# A helical minibinder against Clostridium RpoH

The target is the RNA polymerase sigma factor RpoH from Clostridium: MKNMNETVERIKSYKETLADIKELDFKIQELDGGISRRNENSLGIRLSKSNVVYSEAEEMFERKNELLAQKLEKDIQIKRINNALSILEPEEREIIKNIYINRKRYYIIQDKLNLSYQRIKQLEKQAILKMVKYVLPSW

The starting design is a 67-residue minibinder: DEKELRRKVYVLAVLLKYYLSQDSPEAKQQAKIVANELEKAYKEHGHILTEEQKEQAEKLIEEAKNQ

Predicted structure:
Amino acid sequence: MKNMNETVERIKSYKETLADIKELDFKIQELDGGISRRNENSLGIRLSKSNVVYSEAEEMFERKNELLAQKLEKDIQIKRINNALSILEPEEREIIKNIYINRKRYYIIQDKLNLSYQRIKQLEKQAILKMVKYVLPSW
Amino acid sequence: DEKELRRKVYVLAVLLKYYLSQDSPEAKQQAKIVANELEKAYKEHGHILTEEQKEQAEKLIEEAKNQ
Repeated sequence: MKNMNETVERIKSYKETLADIKELDFKIQELDGGISRRNENSLGIRLSKSNVVYSEAEEMFERKNELLAQKLEKDIQIKRINNALSILEPEEREIIKNIYINRKRYYIIQDKLNLSYQRIKQLEKQAILKMVKYVLPSW
Repeated sequence: DEKELRRKVYVLAVLLKYYLSQDSPEAKQQAKIVANELEKAYKEHGHILTEEQKEQAEKLIEEAKNQ
């Protein structure tokens, strides 16, 4: 039950997660330009021992790694959802895409599939149950 | 918190795998740095991992040493 709720939340966030990935890419590209410039300027400048001056280049690489880790996690989340969608029956997949990802009203998918509301809800539940083990991370 | 510590190890493993897939001198240097951090976190917190997770972490660390 808690796993089904988490699965639903990840599916509902699909478009936001895609947008987050693009935003993280933009931020990483901005840092790459700055890192290249600073690597040229930071050649040979380093204090040793306990008084090490915090390098701007090291700070930018650490920040890039933070952004990259966030992006990679979201990339995997999207791949997991896509894989989970791929194992559904066609009607189940259309229901999940329309209701959860595209947030359409139920009458739209009822008309498209020529199914009752009750049948749509039944297929929806069956689809989520199939998707749980693929959507949630193993770590 | 064990879940958060497991996630920290996982994030380092994902990052290491990414850098190992790159063919630049910069990526190789970052792979060594990340591998050292992963090995440290694994040594401190590896007991919270499953055997499969331990094998994945060890394989990535060894790959970084052999590049």

The site is mostly a stretch of target helix running from F61 to I76, together with W139 at the target's C-terminus. Binder helix 1 lays V11, V14, L15, Y18 and Y19 along that stretch, and its R7 forms a salt bridge with target E73. From helix 2, binder Q30 reaches target F61 and N65, while binder V9, Y10, L49 and Q53 gather around target W139.

All structures and binding effects here are model predictions, and experiments might show something different. Each mutant is compared with the parent sequence, meaning the best design up to that point.

## The terminal tryptophan and the surface around N65

Y10D+Q53V is predicted to be very harmful. Binder Y10, on helix 1, and Q53, on helix 3, both rest against target W139 in the parent, but the model cannot place the mutant with confidence. Trading an aromatic ring for a small charged group probably suits the tryptophan poorly, although either mutation could contribute.

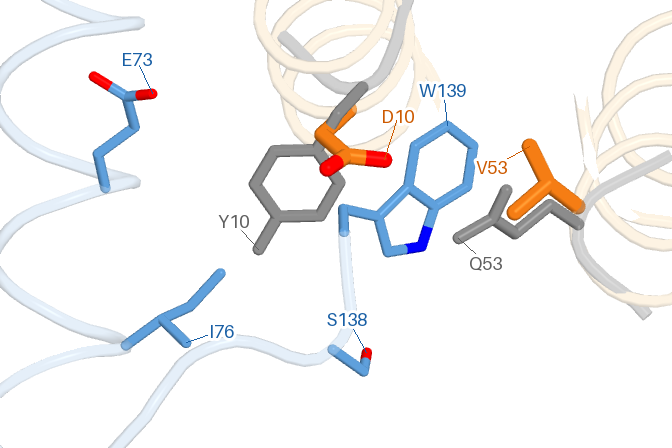
Y10D+Q53V, laid onto the parent's pose, near target E73, I76, S138 and W139, with old side chains gray, new ones orange and target residues blue. The close-ups each come from a single predicted structure, whose polar contacts are dashed; only those that persist from model to model count as bonds in the text.

Y19K comes out behind in the prediction. The tyrosine, late in binder helix 1, both lies against target N65 and hydrogen-bonds to it, and with lysine no reliable pose emerges. Lysine can donate a hydrogen bond, but its flexible chain is presumably a poor substitute for a ring that holds the polar group in position.

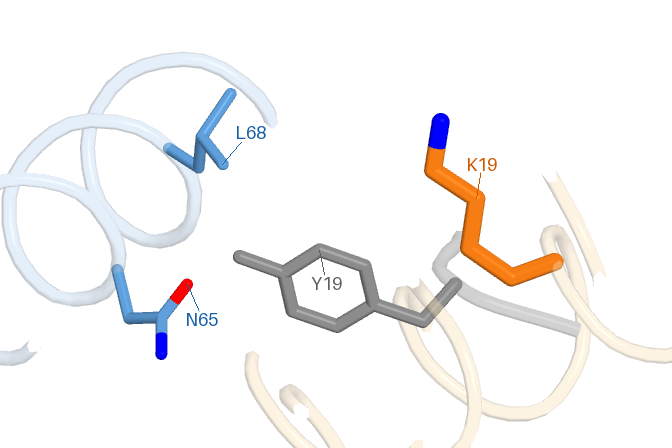
Y19K beside target N65 and L68.

With L15Q, predicted affinity is much lower. Binder L15 sits in the middle of the interface against target N65 and L68, and the glutamine version has no well-defined docking position. A likely cost is burying an amide where the leucine offers a nonpolar surface.

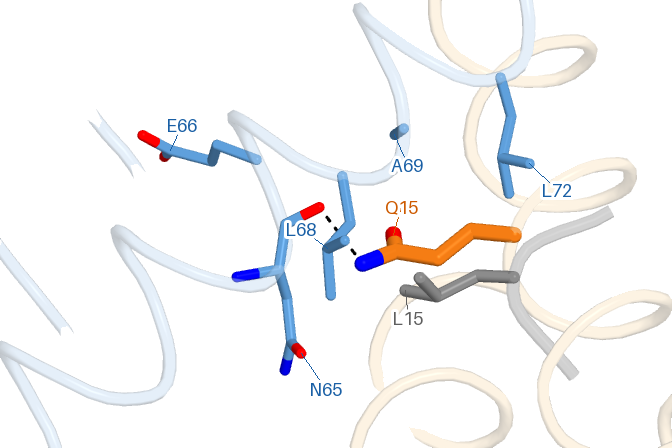
L15Q with target N65, E66, L68, A69 and L72.

Y19F is predicted to destabilize the complex, and its pose is uncertain too. Phenylalanine keeps the ring and lacks only the hydroxyl, which suggests that the hydrogen bond to target N65 is a real part of what the tyrosine contributes.

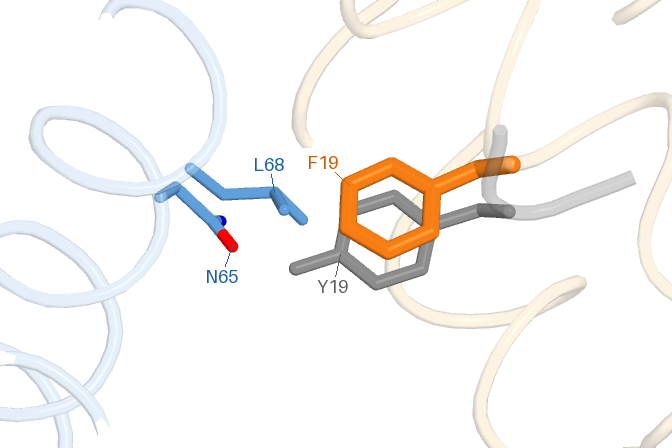
Y19F next to target N65 and L68.

## Helix 2 and the neighboring end of helix 1

I33H comes out ahead in the prediction. The isoleucine on binder helix 2 has no consistent contact with the target, whereas histidine hydrogen-bonds to target E62. An imidazole is a natural partner for a carboxylate, and it seems to extend the interface at a polar edge. H33 is carried forward.

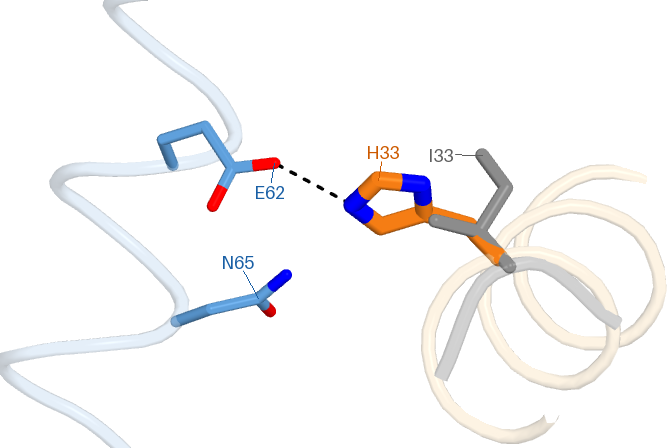
I33H with target E62 and N65.

L15M+Y19H is predicted to destabilize the complex severely. In the parent, both binder residues lean on target N65 and L68, and Y19 also makes its hydrogen bond; the mutant cannot be docked reliably. Methionine is more flexible than leucine and histidine is shorter than tyrosine, so either might loosen the fit.

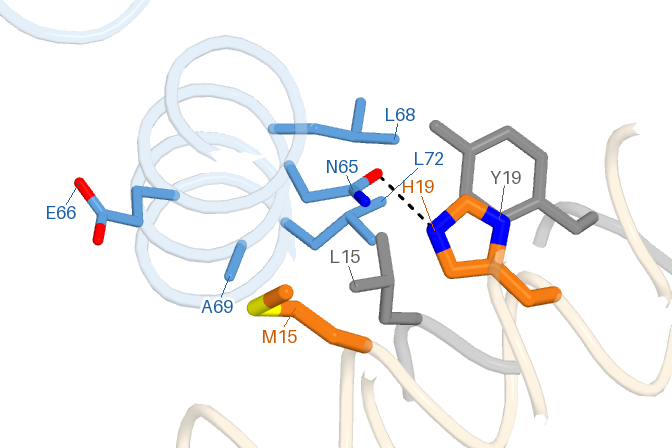
L15M+Y19H among target N65, E66, L68, A69 and L72.

For Y19F+E26A, predicted affinity is lower. Binder F19 still touches target L68 but loses both the packing and the hydrogen bond with N65. On helix 2, alanine gives up the contact that binder E26 makes with target F61. New contacts, from binder L15 to target A69 and binder Q56 to target W139, apparently do not compensate. The result agrees with Y19F alone, leaving the effect of E26A unclear.

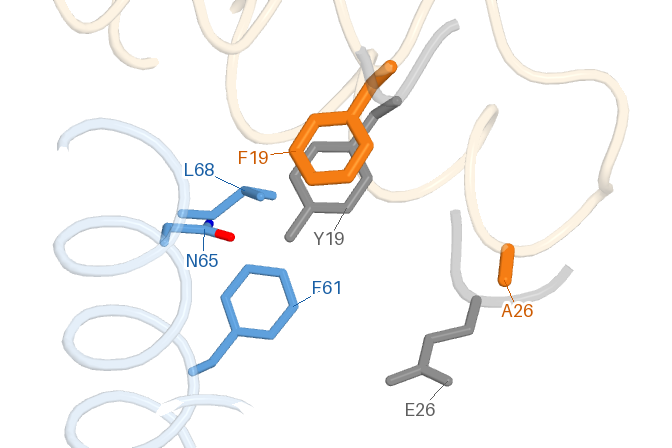
Y19F+E26A near target F61, N65 and L68.

## The central face of helix 1 and the rim of W139

V14I is predicted to be helpful. Binder V14 nestles against target L72 and I76, and isoleucine keeps those contacts while also reaching E73. The extra carbon plausibly fills this largely hydrophobic patch better without changing the side chain's beta-branched character. I14 joins the parent sequence.

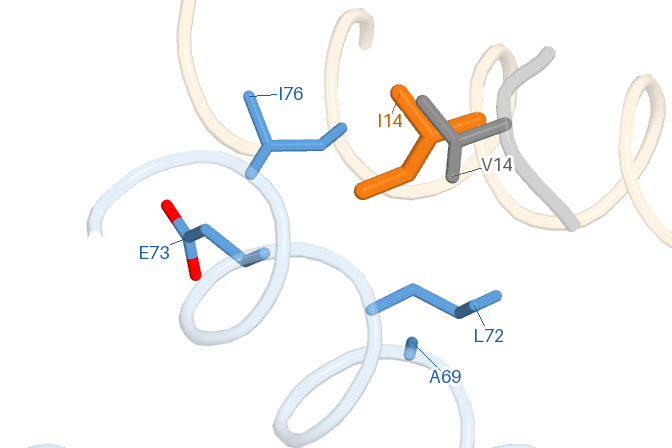
V14I facing target A69, L72, E73 and I76.

Y10T+Y19R falls far behind in the prediction, with no trustworthy pose. It removes binder Y10 from target W139, along with the tyrosine that packs against target N65 and L68 and hydrogen-bonds to N65. Neither a small threonine nor a charged arginine is likely to reproduce an aromatic surface, but this mutant cannot separate their effects.

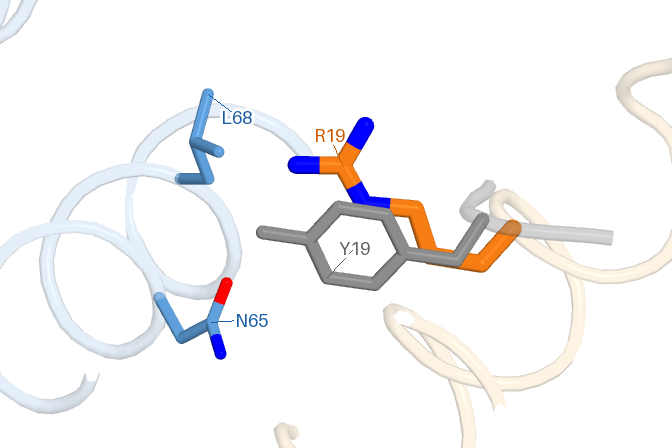
Y19R, one of the two mutations, beside target N65 and L68.

V9Q+T50N is predicted to stabilize the complex. Binder V9 packs against target W139, while the glutamine only grazes it, and binder A13 now meets the tryptophan. Position 50, in a binder loop, makes no lasting target contact as either threonine or asparagine. The packing around W139 may have settled more favorably, but the contacts do not clearly explain the gain or assign it to one mutation. Both are kept.

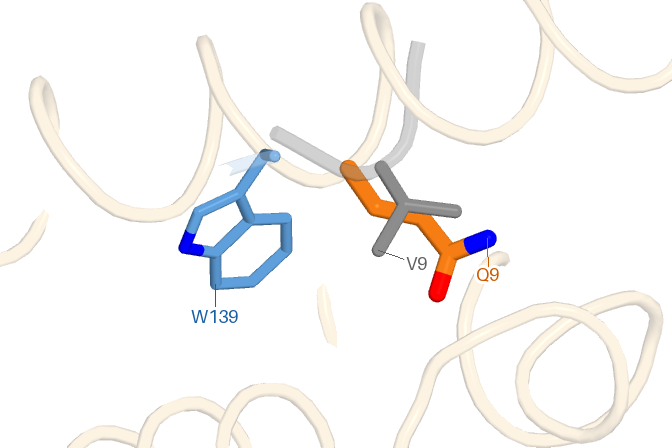
V9Q, one of the pair, next to target W139.

Predicted affinity is much lower with Y10N. The asparagine fails to hold the tyrosine's contact with target W139, and the damage spreads: binder A13 and L49 also lose W139, and binder I14 loses target E73. The ring at position 10 therefore seems to organize the packing around the tryptophan as well as touching it directly.

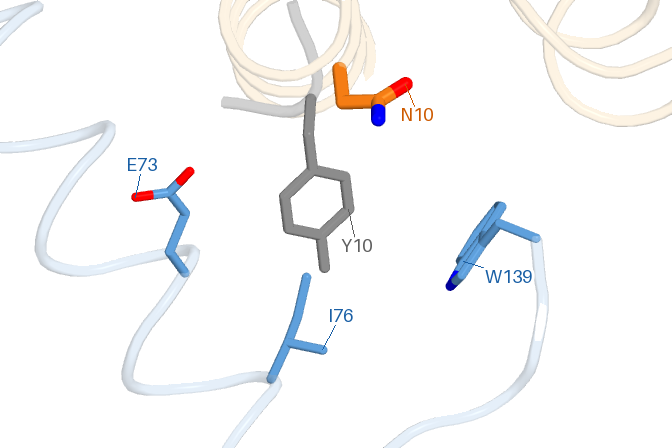
Y10N with target E73, I76 and W139.

Y18H is predicted to be harmless, though it brings no gain. Binder Y18 spans target L68 and L72, and the smaller histidine retains only L72. The contact with L68 appears dispensable here, at least while a ring remains against L72. The parent keeps its tyrosine.

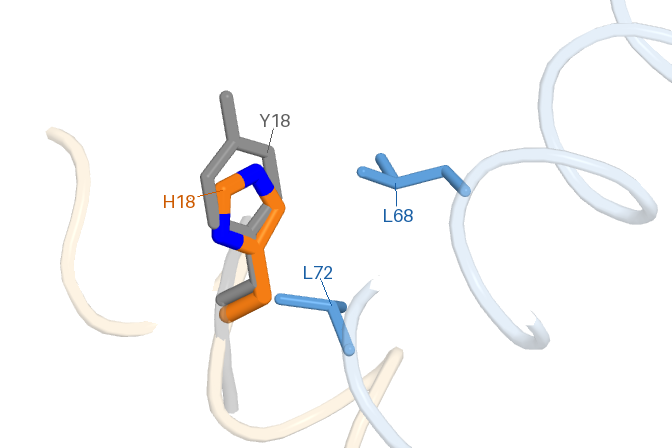
Y18H alongside target L68 and L72.

K3Y+I14T is predicted to be strongly harmful, and the model finds no dependable placement for it. Binder K3, near the start of helix 1, only brushes target E6, whereas I14 is packed against target L72, E73 and I76. Putting a threonine hydroxyl into that patch is the more obvious suspect, though K3Y may share the blame.

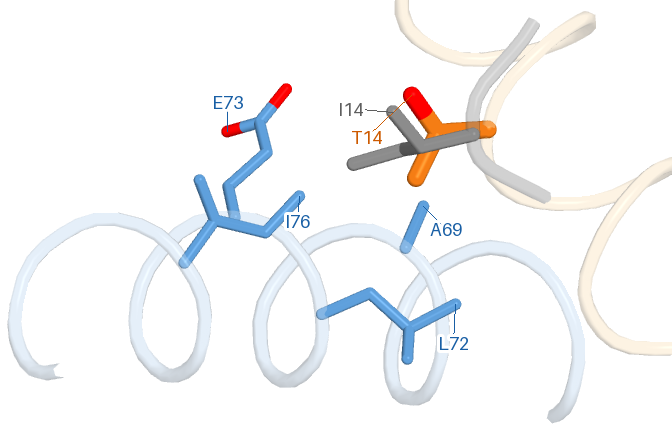
I14T, one of the two mutations, with target A69, L72, E73 and I76.

Q56E leaves predicted affinity about where it is. On binder helix 3, the glutamine has only a glancing contact with target W139, and glutamate packs against it more definitely. That closer approach brings no evident benefit, so this rim position seems to accept either an amide or an acid. Q56 stays.

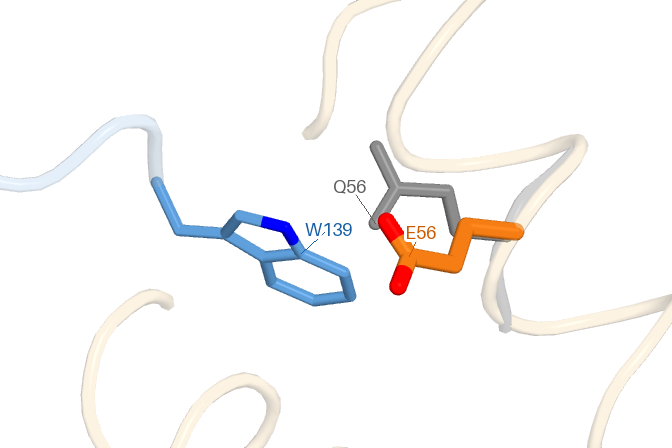
Q56E beside target W139.

## Helix 1 along A69 and E73

R7K+L15V comes out far behind in the prediction. Lysine does not maintain the salt bridge from binder R7 to target E73, and the shorter valine keeps target N65 and L68 but loses A69, which L15 now also touches in the parent.

The whole binder shifts. Its K8 pairs with target E62, and its Y10 packs against and hydrogen-bonds to target E73. Meanwhile binder R6 leaves target W139, I14 leaves target I76, and Y19 loses its hydrogen bond to target N65. Two seemingly conservative mutations thus appear to unseat the helix, although their separate roles are unknown.

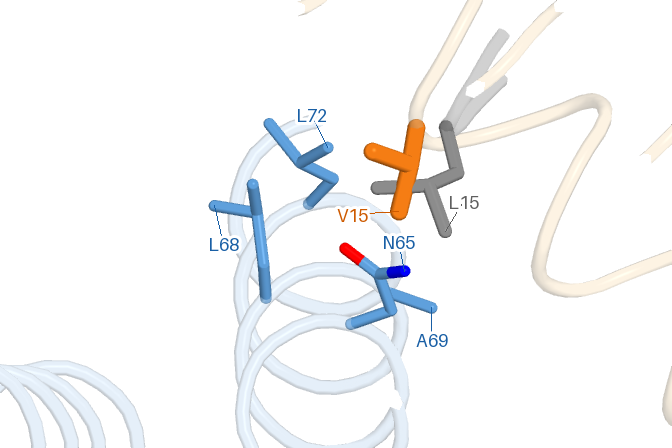
L15V, one of the pair, near target N65, L68, A69 and L72.

Y10T on its own is predicted to destabilize the complex greatly. With the binder's ring gone from target W139, the pose becomes uncertain. This mutation could be enough to explain the earlier loss with Y10T+Y19R, and together with Y10N it suggests that small polar side chains cannot cover the tryptophan.

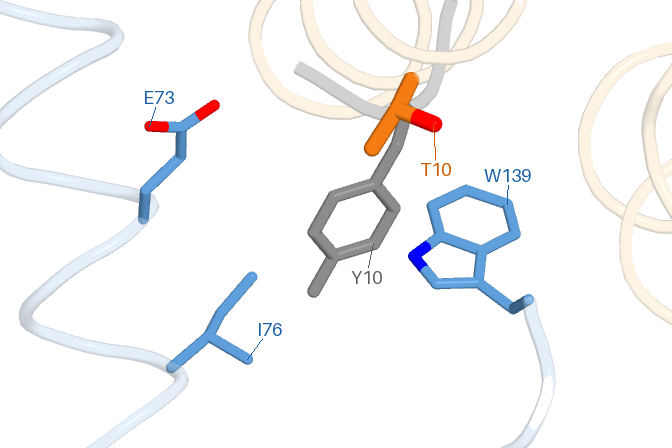
Y10T with target E73, I76 and W139.

With K3R+V11L, predicted affinity is higher. Where the lysine hardly meets target E6, binder R3 forms a salt bridge with it, despite approaching the like charge of target K2. Binder V11 touches target A69 in this parent, and the longer leucine reaches both A69 and E73. Either the ion pair or the broader packing could account for the gain, and both mutations are adopted.

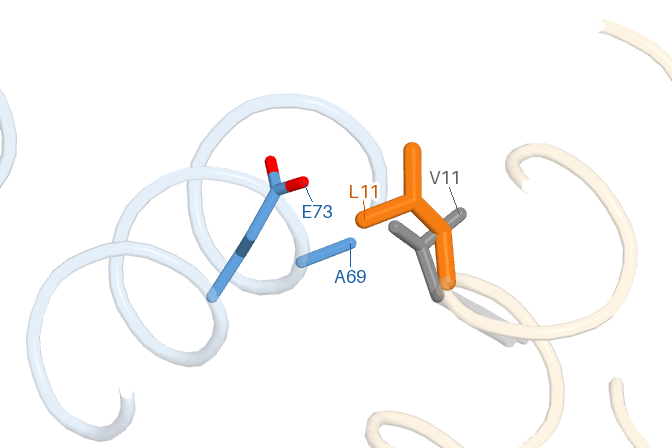
V11L, one of the two mutations, against target A69 and E73.

## What this target asks of a binder

The best design carries K3R+V9Q+V11L+V14I+I33H+T50N and comes out far ahead of the starting design in the prediction, with a confidently modelled interface.

Its sequence is: DERELRRKQYLLAILLKYYLSQDSPEAKQQAKHVANELEKAYKEHGHILNEEQKEQAEKLIEEAKNQ

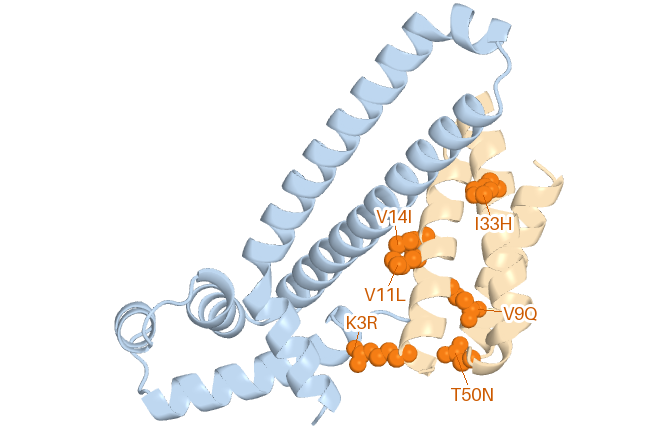
The final complex, with the target pale blue, the binder pale orange and the side chains that differ from the start as orange spheres.

The predictions favor a helix that presents a continuous hydrophobic face to target L68, A69, L72 and I76. At binder position 14, isoleucine does better than valine. Position 15 is best left as leucine, since every mutant that changes it falls far behind, and leucine fits at 11, with its benefit seen only alongside R3.

Two binder tyrosines flank this face. Y10 covers target W139, supported by binder R6, A13, L49, Q53 and Q56, with Q53 also hydrogen-bonding to the backbone of target S138. Y19 seems to need both its ring and its hydroxyl for target N65. Binder positions 18 and 56 look more forgiving, accepting histidine and glutamate respectively.

At the edges, the predictions favor polar side chains matched to the target's own: binder H33 for target E62, and arginines at 3 and 7 for target E6 and E73. Binder Q30 adds a hydrogen bond to target N65, and E26 rests against target F61. What they argue against is a small polar residue at binder position 10, replacement of Y19, and polar or shortened side chains in the middle of the hydrophobic face.